Designing an antibody Fv against phosphohistidine phosphatase

The target is phosphohistidine phosphatase: MQVFIMRHGDAALDAASDSVRPLTPCGCDESRLMANWLKGQKVDIERVLVSPFLRAEQTLDVVGDCMNLPAQVDVLPELTPCGDVGLVSAYLQALANEEIGSVLVISHLPLVGYLVSELCPGETPPMFTTSAIANVTLDESGKGTFNWQMSPCNLKMAKAI

The starting design, with each chain numbered sequentially, is: VH: QVQLVQSGAEVKKPGSSVKVSCKASGGTLSSYPVSWVRQAPGQGLEWMGGILPEYGVINYAQKFQGRVTITADESTSTAYMELSSLRSEDTAVYYCARPDSFDEDNPALGIWGQGTMVTVSS VL: DIQMTQSPSTLSASVGDRVTITCRASQSVLSYLAWYQQKPGKAPKLLIYKASSLQSGVPSRFSGSGSGTEFTLTISSLQPDDFATYYCQQPAGSYWTFGGGTKVEIK

This is the structural model for those sequences.
Amino acid sequence: MQVFIMRHGDAALDAASDSVRPLTPCGCDESRLMANWLKGQKVDIERVLVSPFLRAEQTLDVVGDCMNLPAQVDVLPELTPCGDVGLVSAYLQALANEEIGSVLVISHLPLVGYLVSELCPGETPPMFTTSAIANVTLDESGKGTFNWQMSPCNLKMAKAI
Amino acid sequence: QVQLVQSGAEVKKPGSSVKVSCKASGGTLSSYPVSWVRQAPGQGLEWMGGILPEYGVINYAQKFQGRVTITADESTSTAYMELSSLRSEDTAVYYCARPDSFDEDNPALGIWGQGTMVTVSS
Amino acid sequence: DIQMTQSPSTLSASVGDRVTITCRASQSVLSYLAWYQQKPGKAPKLLIYKASSLQSGVPSRFSGSGSGTEFTLTISSLQPDDFATYYCQQPAGSYWTFGGGTKVEIK
């Protein structure tokens, strides 16, 4: 099973509370850049897991404007900043047992970094910039391999050349 | 400014329960993790657990699992911590705390209640 | 749970001294490390968040550094108001932990 772990896009500081901080224009543009890049890699997403925080849901909305996403979207409280990475890993293992081929996960730091380490024995938690995506492959035993991580900065530098 | 105001000091007998309240004024608790931290006399800080009230996500430190219950009432902006089966070693100051930062997803505890002294004696 | 090991447990220093306190995590906490100051009878006060970011209203003589598993709080020139107990804390993940504390005493 392919797992794409995405940190939400850049978000505004002015809001009524943390959970309702919206994406900035930069956060939208960078999330669009990442989604178009994934589309160019011919990624086919079969399930979406998203944090209920507005900035995560808006990141999903931007991605959905750029590429085809499944109708089924699971909003998981465990993907919030206080979420238990072990429960997220168990959820992903259950999806693998249901023969789901690919999953997009949209969440926050530090959880996105700890999720890579939880799925991939021996990996230290990688740093995620906003809108960055890490790819992990879960094998038949449920062990993860950390394949790559891509960020808006990496893509902007590649396009400038 | 958000302020956290806790309920008053309590004296309890061993085997009883205590429920400490933590009310936010001038702000909200709902989208921030609210932590409970205790400190026995002359001892260090000990995280007991926390709640994210808006989504009902609750985590307990392993040491307190089964004795602590953390709840929140969003309509009153009040969090609660209940500790059962009290022992003399539960004598401590109990703090509630939450983050104050909008800068990033950083849950560092910038806003603290005044503390509630709980004394457990026969 | 992520264990936080803080050293030294007690430190004797004079006004004007450079003070260094260390904190070690049992696994990586990235940059999610906070430092608190506590005086007797008072609630803890946040000094440093994200390992090196200074909380508003905290004097610039306080600084933090480190990432991953090893972190340092430095007081560049100790002042009389700085005699207190200092705690590191990881607010990463779902289970938060404090270090054991470092009491900074007058020499």

All structures here, and whether each change helps or hurts binding, are computed predictions that no measurement has confirmed.

What does threonine in place of light-chain Gly93, in CDR-L3, do? The modelled interface improves, and this design becomes the incumbent, the best so far and the basis for the next trial. Glycine only grazes the target's Pro110 and Tyr114, whereas threonine rests against Tyr114, probably because it has a side chain to offer the ring. Nearby, light-chain Tyr95 gains packing against the target's Asp84.

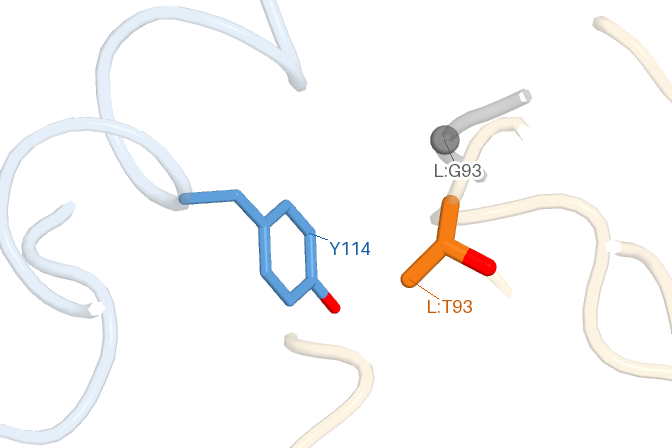
Threonine (orange) in place of light-chain Gly93 (gray), with the target's Tyr114 (blue). Only one of the repeated predictions is pictured each time, with dashes for its possible hydrogen bonds; a bond that most other predictions lack is treated as absent in the text.

How does the design fare with tyrosine in place of heavy-chain Asn59, in CDR-H2? It is far inferior by the score, so asparagine stays. Asn59 forms a hydrogen bond to the backbone of the target's Cys82, in a loop. The tyrosine variant cannot be placed reliably on the target, so its contacts are unknown. A plausible reading is that a long aromatic side chain cannot fit where the short amide makes its bond.

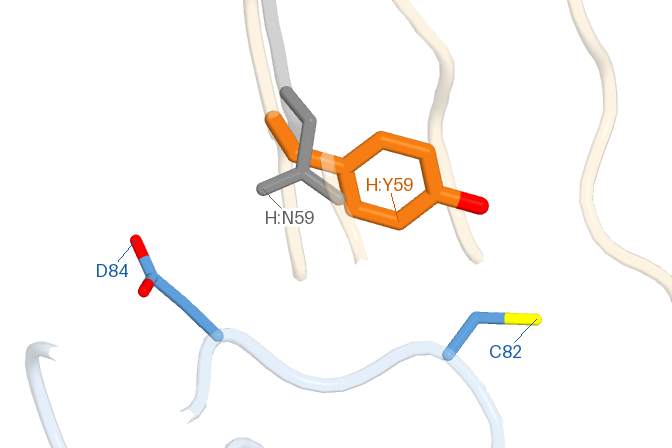
Tyrosine in place of heavy-chain Asn59, with the target's Cys82 and Asp84.

What follows from leucine in place of heavy-chain Glu104, in CDR-H3? The design is predicted to bind more weakly, and the incumbent stands. Glutamate forms salt bridges with the target's Arg7 and Arg55 and hydrogen bonds with its His8 and His108. Leucine can do neither and lies against the target's Asp18 and Pro81 instead, while heavy-chain Asp103 ends up near the like charge of that Asp18. This cluster of arginines and histidines appears to call for a negative partner.

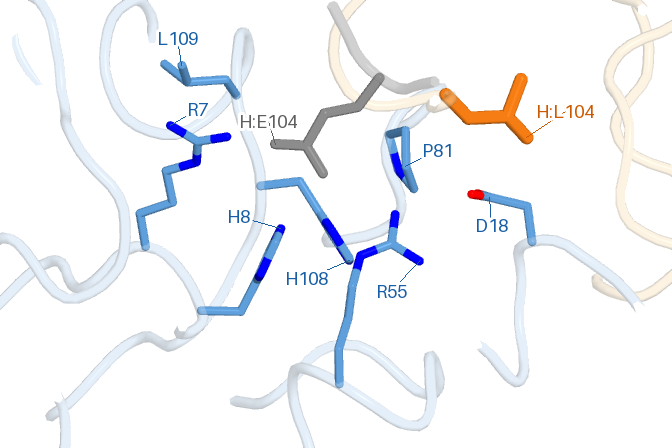
Leucine in place of heavy-chain Glu104, with target residues including Arg7, His8, Arg55 and His108.

What happens with aspartate in place of heavy-chain Phe102, also in CDR-H3? The modelled interface deteriorates sharply, and the change is dropped. Phenylalanine lies against the target's Ser17 and Asp18, while the variant yields no trustworthy arrangement of the complex. Losing the broad ring and bringing a negative charge toward Asp18 could both contribute.

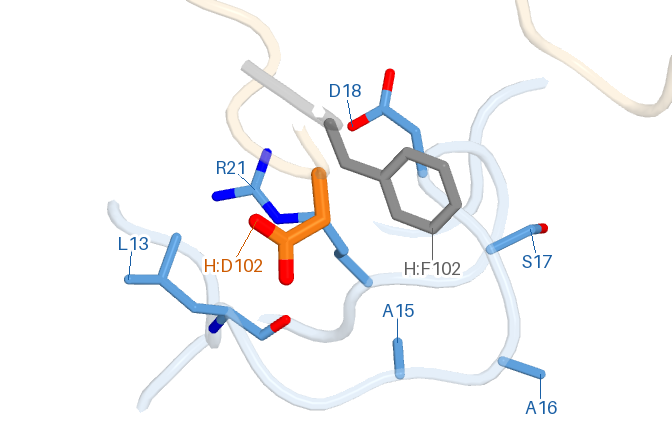
Aspartate in place of heavy-chain Phe102, with target residues including Ser17, Asp18 and Arg21.

What is the effect of arginine in place of light-chain Ser94, in CDR-L3? By the model, the design is much less likely to bind, so serine remains. Serine just brushes the target's loop at Cys82, Gly83 and Asp84. Arginine might seem a natural partner for that aspartate, but no dependable bound structure emerges. There may be too little room for so long a side chain, whatever its charge.

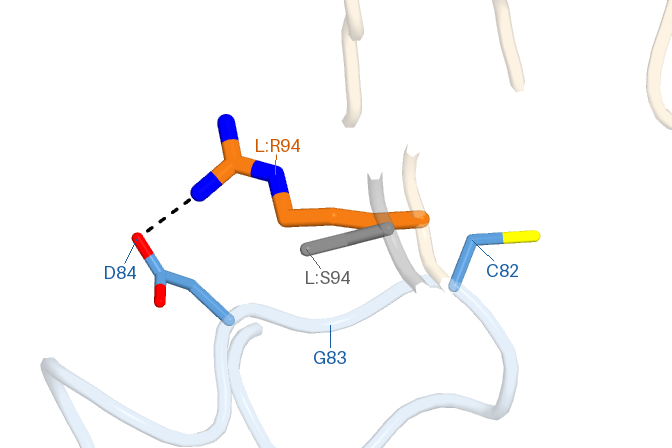
Arginine in place of light-chain Ser94, with the target's Cys82, Gly83 and Asp84.

How does isoleucine in place of light-chain Leu30, in CDR-L1, compare? It is about level by the score, and the incumbent keeps leucine. Both side chains sit against the target's Pro125. They are equal in size and similarly hydrophobic, and this contact seems indifferent to where the side chain branches.

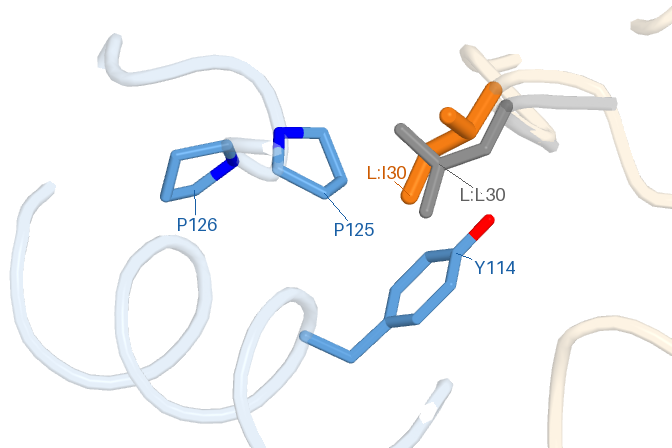
Isoleucine in place of light-chain Leu30, with the target's Tyr114, Pro125 and Pro126.

What comes of leucine in place of light-chain Tyr32, in CDR-L1? Binding is predicted to be far weaker, and the change is set aside. Tyrosine leans on the target's Pro110, in a helix. The leucine variant's position on the target is too uncertain to read contacts from. Flat aromatic rings often pack well against proline, and a shorter, branched side chain may be unable to supply that surface.

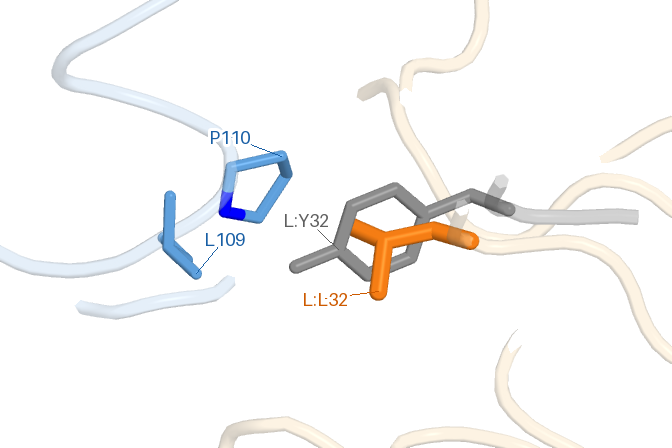
Leucine in place of light-chain Tyr32, with the target's Leu109 and Pro110.

What about tyrosine in place of heavy-chain Pro33, in CDR-H1? This design is superior by the score and becomes the incumbent. Proline and tyrosine both contact the target's Cys82, so no new partner explains the gain. The larger ring may cover the cysteine more fully, or removing proline may let the binder's loop settle differently.

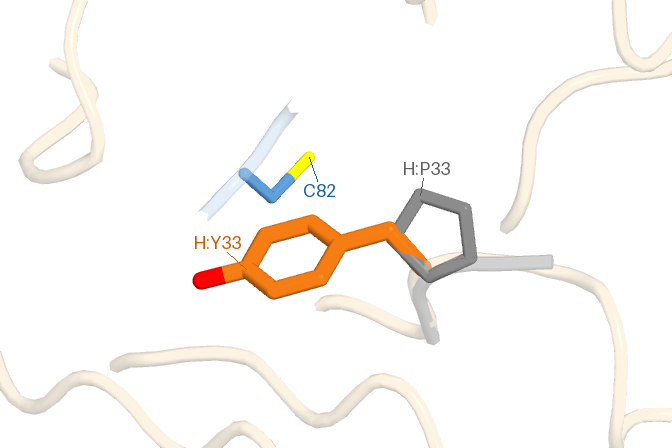
Tyrosine in place of heavy-chain Pro33, with the target's Cys82.

How does the design respond to phenylalanine in place of heavy-chain Tyr55, in CDR-H2? It is predicted to bind more tightly, and the change is carried forward. Phenylalanine keeps tyrosine's contacts with the target's Ser19, Pro52 and Phe53, and in this trial also reaches its Thr80. The two side chains differ only by a hydroxyl, which suggests that the ring fits this largely nonpolar patch more comfortably without a polar tip.

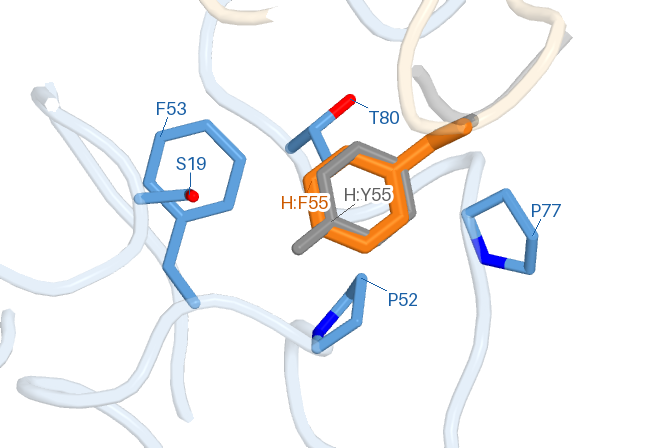
Phenylalanine in place of heavy-chain Tyr55, with the target's Ser19, Pro52, Phe53, Pro77 and Thr80.

What does alanine in place of heavy-chain Asp105, in CDR-H3, do? Predicted binding is essentially unchanged, so the incumbent stands. Aspartate only skims the target's Arg7 and Leu109, and alanine makes no lasting contact. Elsewhere, heavy-chain Ser31 gains a hydrogen bond to the target's Ser17 and heavy-chain Glu104 meets the target's Leu109, while light-chain Ser28 loses its packing against the target's Pro125. Unlike the neighbouring glutamate, this acid seems to contribute little.

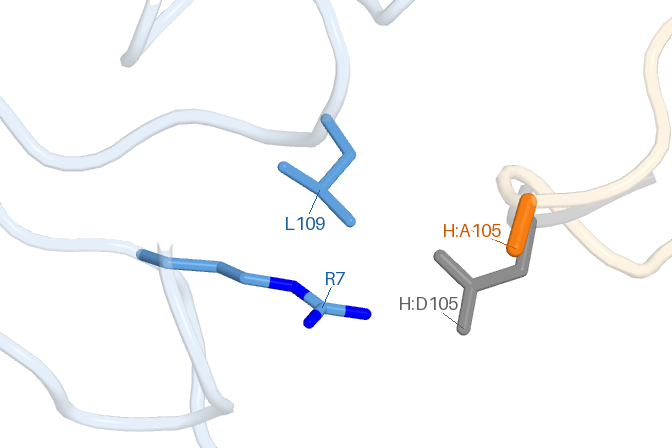
Alanine in place of heavy-chain Asp105, with the target's Arg7 and Leu109.

What happens when alanine in place of heavy-chain Asp105 comes with phenylalanine in place of light-chain Tyr32 and arginine in place of light-chain Tyr95, in CDR-L3? The modelled interface improves, and all three changes enter the incumbent. Ala105 lightly touches the target's Leu109. Phe32 keeps the ring contact with the target's Pro110 and extends it to Leu109, a hydrophobic pair suited to a nonpolar ring. Arg95 gives up tyrosine's hydrogen bond and packing with the target's Asp84 and finds no stable partner on the target.

Meanwhile, light-chain Ser94 settles against that Asp84, and heavy-chain Glu104 against the target's Leu109. The alanine alone makes little difference, which hints that the light-chain changes or the combination matter, but this trial cannot credit any single one.

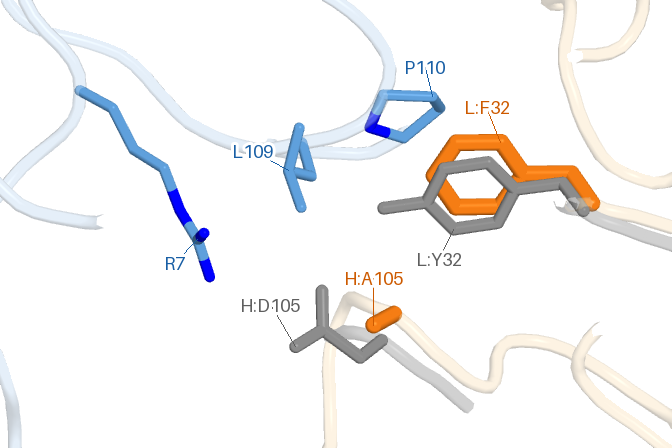
Phenylalanine in place of light-chain Tyr32 and alanine in place of heavy-chain Asp105, with the target's Arg7, Leu109 and Pro110.

What results from glutamine in place of heavy-chain Pro107, in CDR-H3, together with serine in place of light-chain Pro91, in CDR-L3? The design is more likely to bind, by the model, and both changes are kept. Pro107 has no persistent target contact, whereas glutamine reaches the target's Cys82. Ser91, like the proline before it, only grazes the target's Pro110. Heavy-chain Glu104 also gains contact with the target's Pro81, and light-chain Leu30 and Phe32 with the target's Tyr114. Removing two rigid prolines may let the loops fit more closely, though their separate shares are unknown.

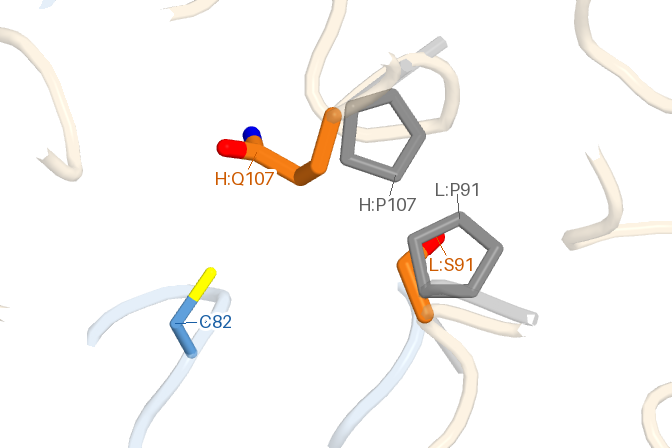
Glutamine in place of heavy-chain Pro107 and serine in place of light-chain Pro91, with the target's Cys82.

How does alanine in place of heavy-chain Tyr33 fare? It is inferior by the score, so tyrosine stays. Tyrosine presses against the target's Cys82, which alanine hardly reaches, and heavy-chain Gln107 loses its contact with that cysteine too. Since tyrosine is favored over both proline and alanine, its bulk is a likelier explanation than the mere absence of proline.

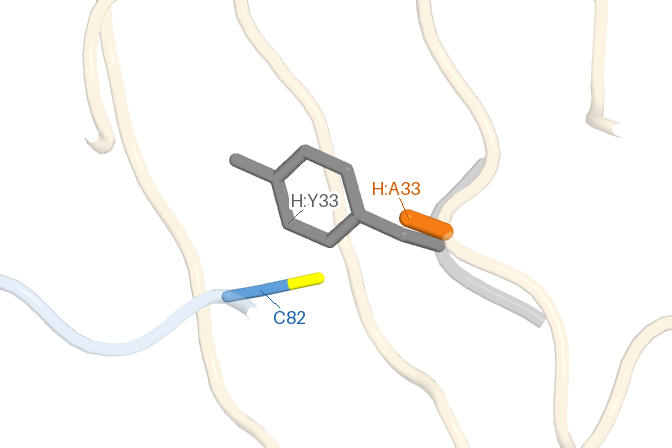
Alanine in place of heavy-chain Tyr33, with the target's Cys82.

What is the effect of aspartate in place of light-chain Ser28, in CDR-L1? The model rates the two designs about equally, and serine is retained. Either residue uses its backbone to hydrogen-bond to the target's Tyr114, and either rests on the target's Pro125. A bond made by the backbone can survive a side-chain swap, which probably explains the tolerance.

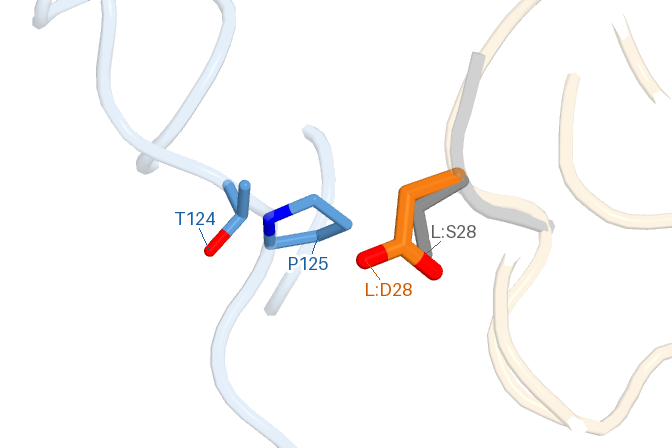
Aspartate in place of light-chain Ser28, with the target's Thr124 and Pro125.

What about alanine in place of light-chain Val29, next along that loop? The modelled interface holds about steady, and the incumbent keeps valine. Both residues make only glancing contact with the target's Tyr114, so trimming the side chain seems to remove little that the target uses.

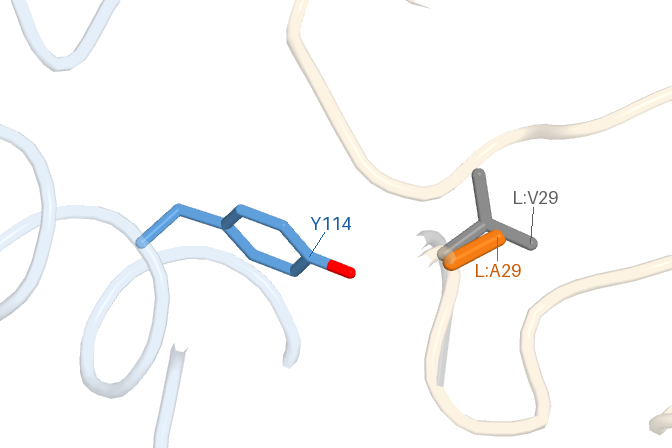
Alanine in place of light-chain Val29, with the target's Tyr114.

What follows from isoleucine in place of heavy-chain Phe55? The design is predicted to bind more weakly, so phenylalanine remains. Isoleucine keeps the contacts with the target's Pro52 and Phe53 but not with its Ser19, and heavy-chain Leu52 parts from the target's Thr80. At the target's Ser17, heavy-chain Ser31 trades its hydrogen bond for packing, while heavy-chain Glu54 gains a hydrogen bond. With phenylalanine ahead of both tyrosine and isoleucine, this position seems to prefer a side chain that is both aromatic and wholly nonpolar.

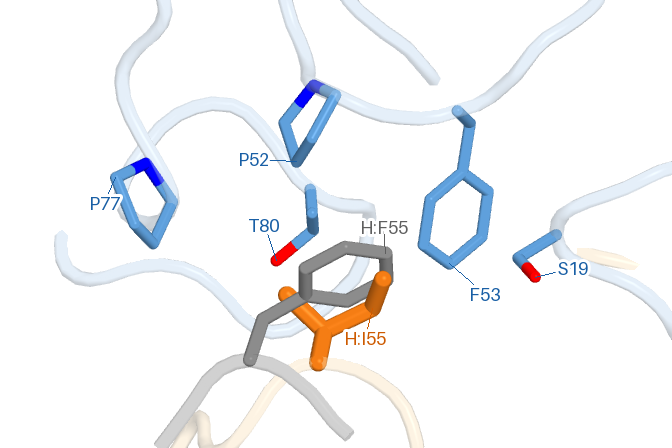
Isoleucine in place of heavy-chain Phe55, with the target's Ser19, Pro52, Phe53, Pro77 and Thr80.

The best design overall is the last incumbent: VH: QVQLVQSGAEVKKPGSSVKVSCKASGGTLSSYYVSWVRQAPGQGLEWMGGILPEFGVINYAQKFQGRVTITADESTSTAYMELSSLRSEDTAVYYCARPDSFDEANQALGIWGQGTMVTVSS VL: DIQMTQSPSTLSASVGDRVTITCRASQSVLSFLAWYQQKPGKAPKLLIYKASSLQSGVPSRFSGSGSGTEFTLTISSLQPDDFATYYCQQSATSRWTFGGGTKVEIK

It differs from the start by heavy-chain Tyr33, Phe55, Ala105 and Gln107 and light-chain Phe32, Ser91, Thr93 and Arg95. It is far superior to the starting design by the score, and its interface is modelled with confidence.

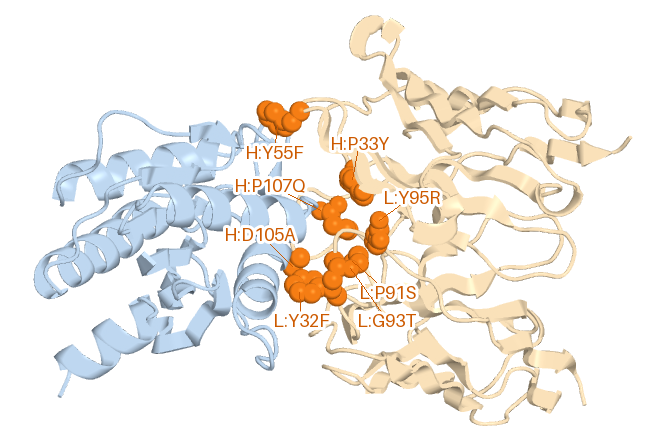
The whole final complex, with the target in pale blue, the binder in pale orange and the side chains that differ from the start as orange spheres.

Against this target, the predictions favor an acidic anchor surrounded by aromatic packing. The anchor is heavy-chain Glu104, facing the target's Arg7, Arg55, His8 and His108. The favored rings are heavy-chain Phe102 on the target's Ser17, Asp18 and Arg21, heavy-chain Phe55 on its Ser19, Pro52 and Phe53, heavy-chain Tyr33 on its Cys82, and an aromatic residue at light-chain position 32 on its Leu109 and Pro110. Compact side chains are favored at heavy-chain Asn59, which bonds to the backbone of the target's Cys82, at light-chain Ser94 beside the target's Asp84, and at light-chain Thr93 against the target's Tyr114.

Light-chain positions 28 to 30 and heavy-chain position 105 tolerate the changes tried, while heavy-chain Gln107 and light-chain Phe32, Ser91 and Arg95 have support only in combinations. The predictions argue against a hydrophobic replacement for the anchor and against giving up the rings at heavy-chain positions 33 and 55. They argue most strongly against bulky replacements for heavy-chain Asn59 or light-chain Ser94, an acid at heavy-chain position 102, and loss of the ring at light-chain position 32.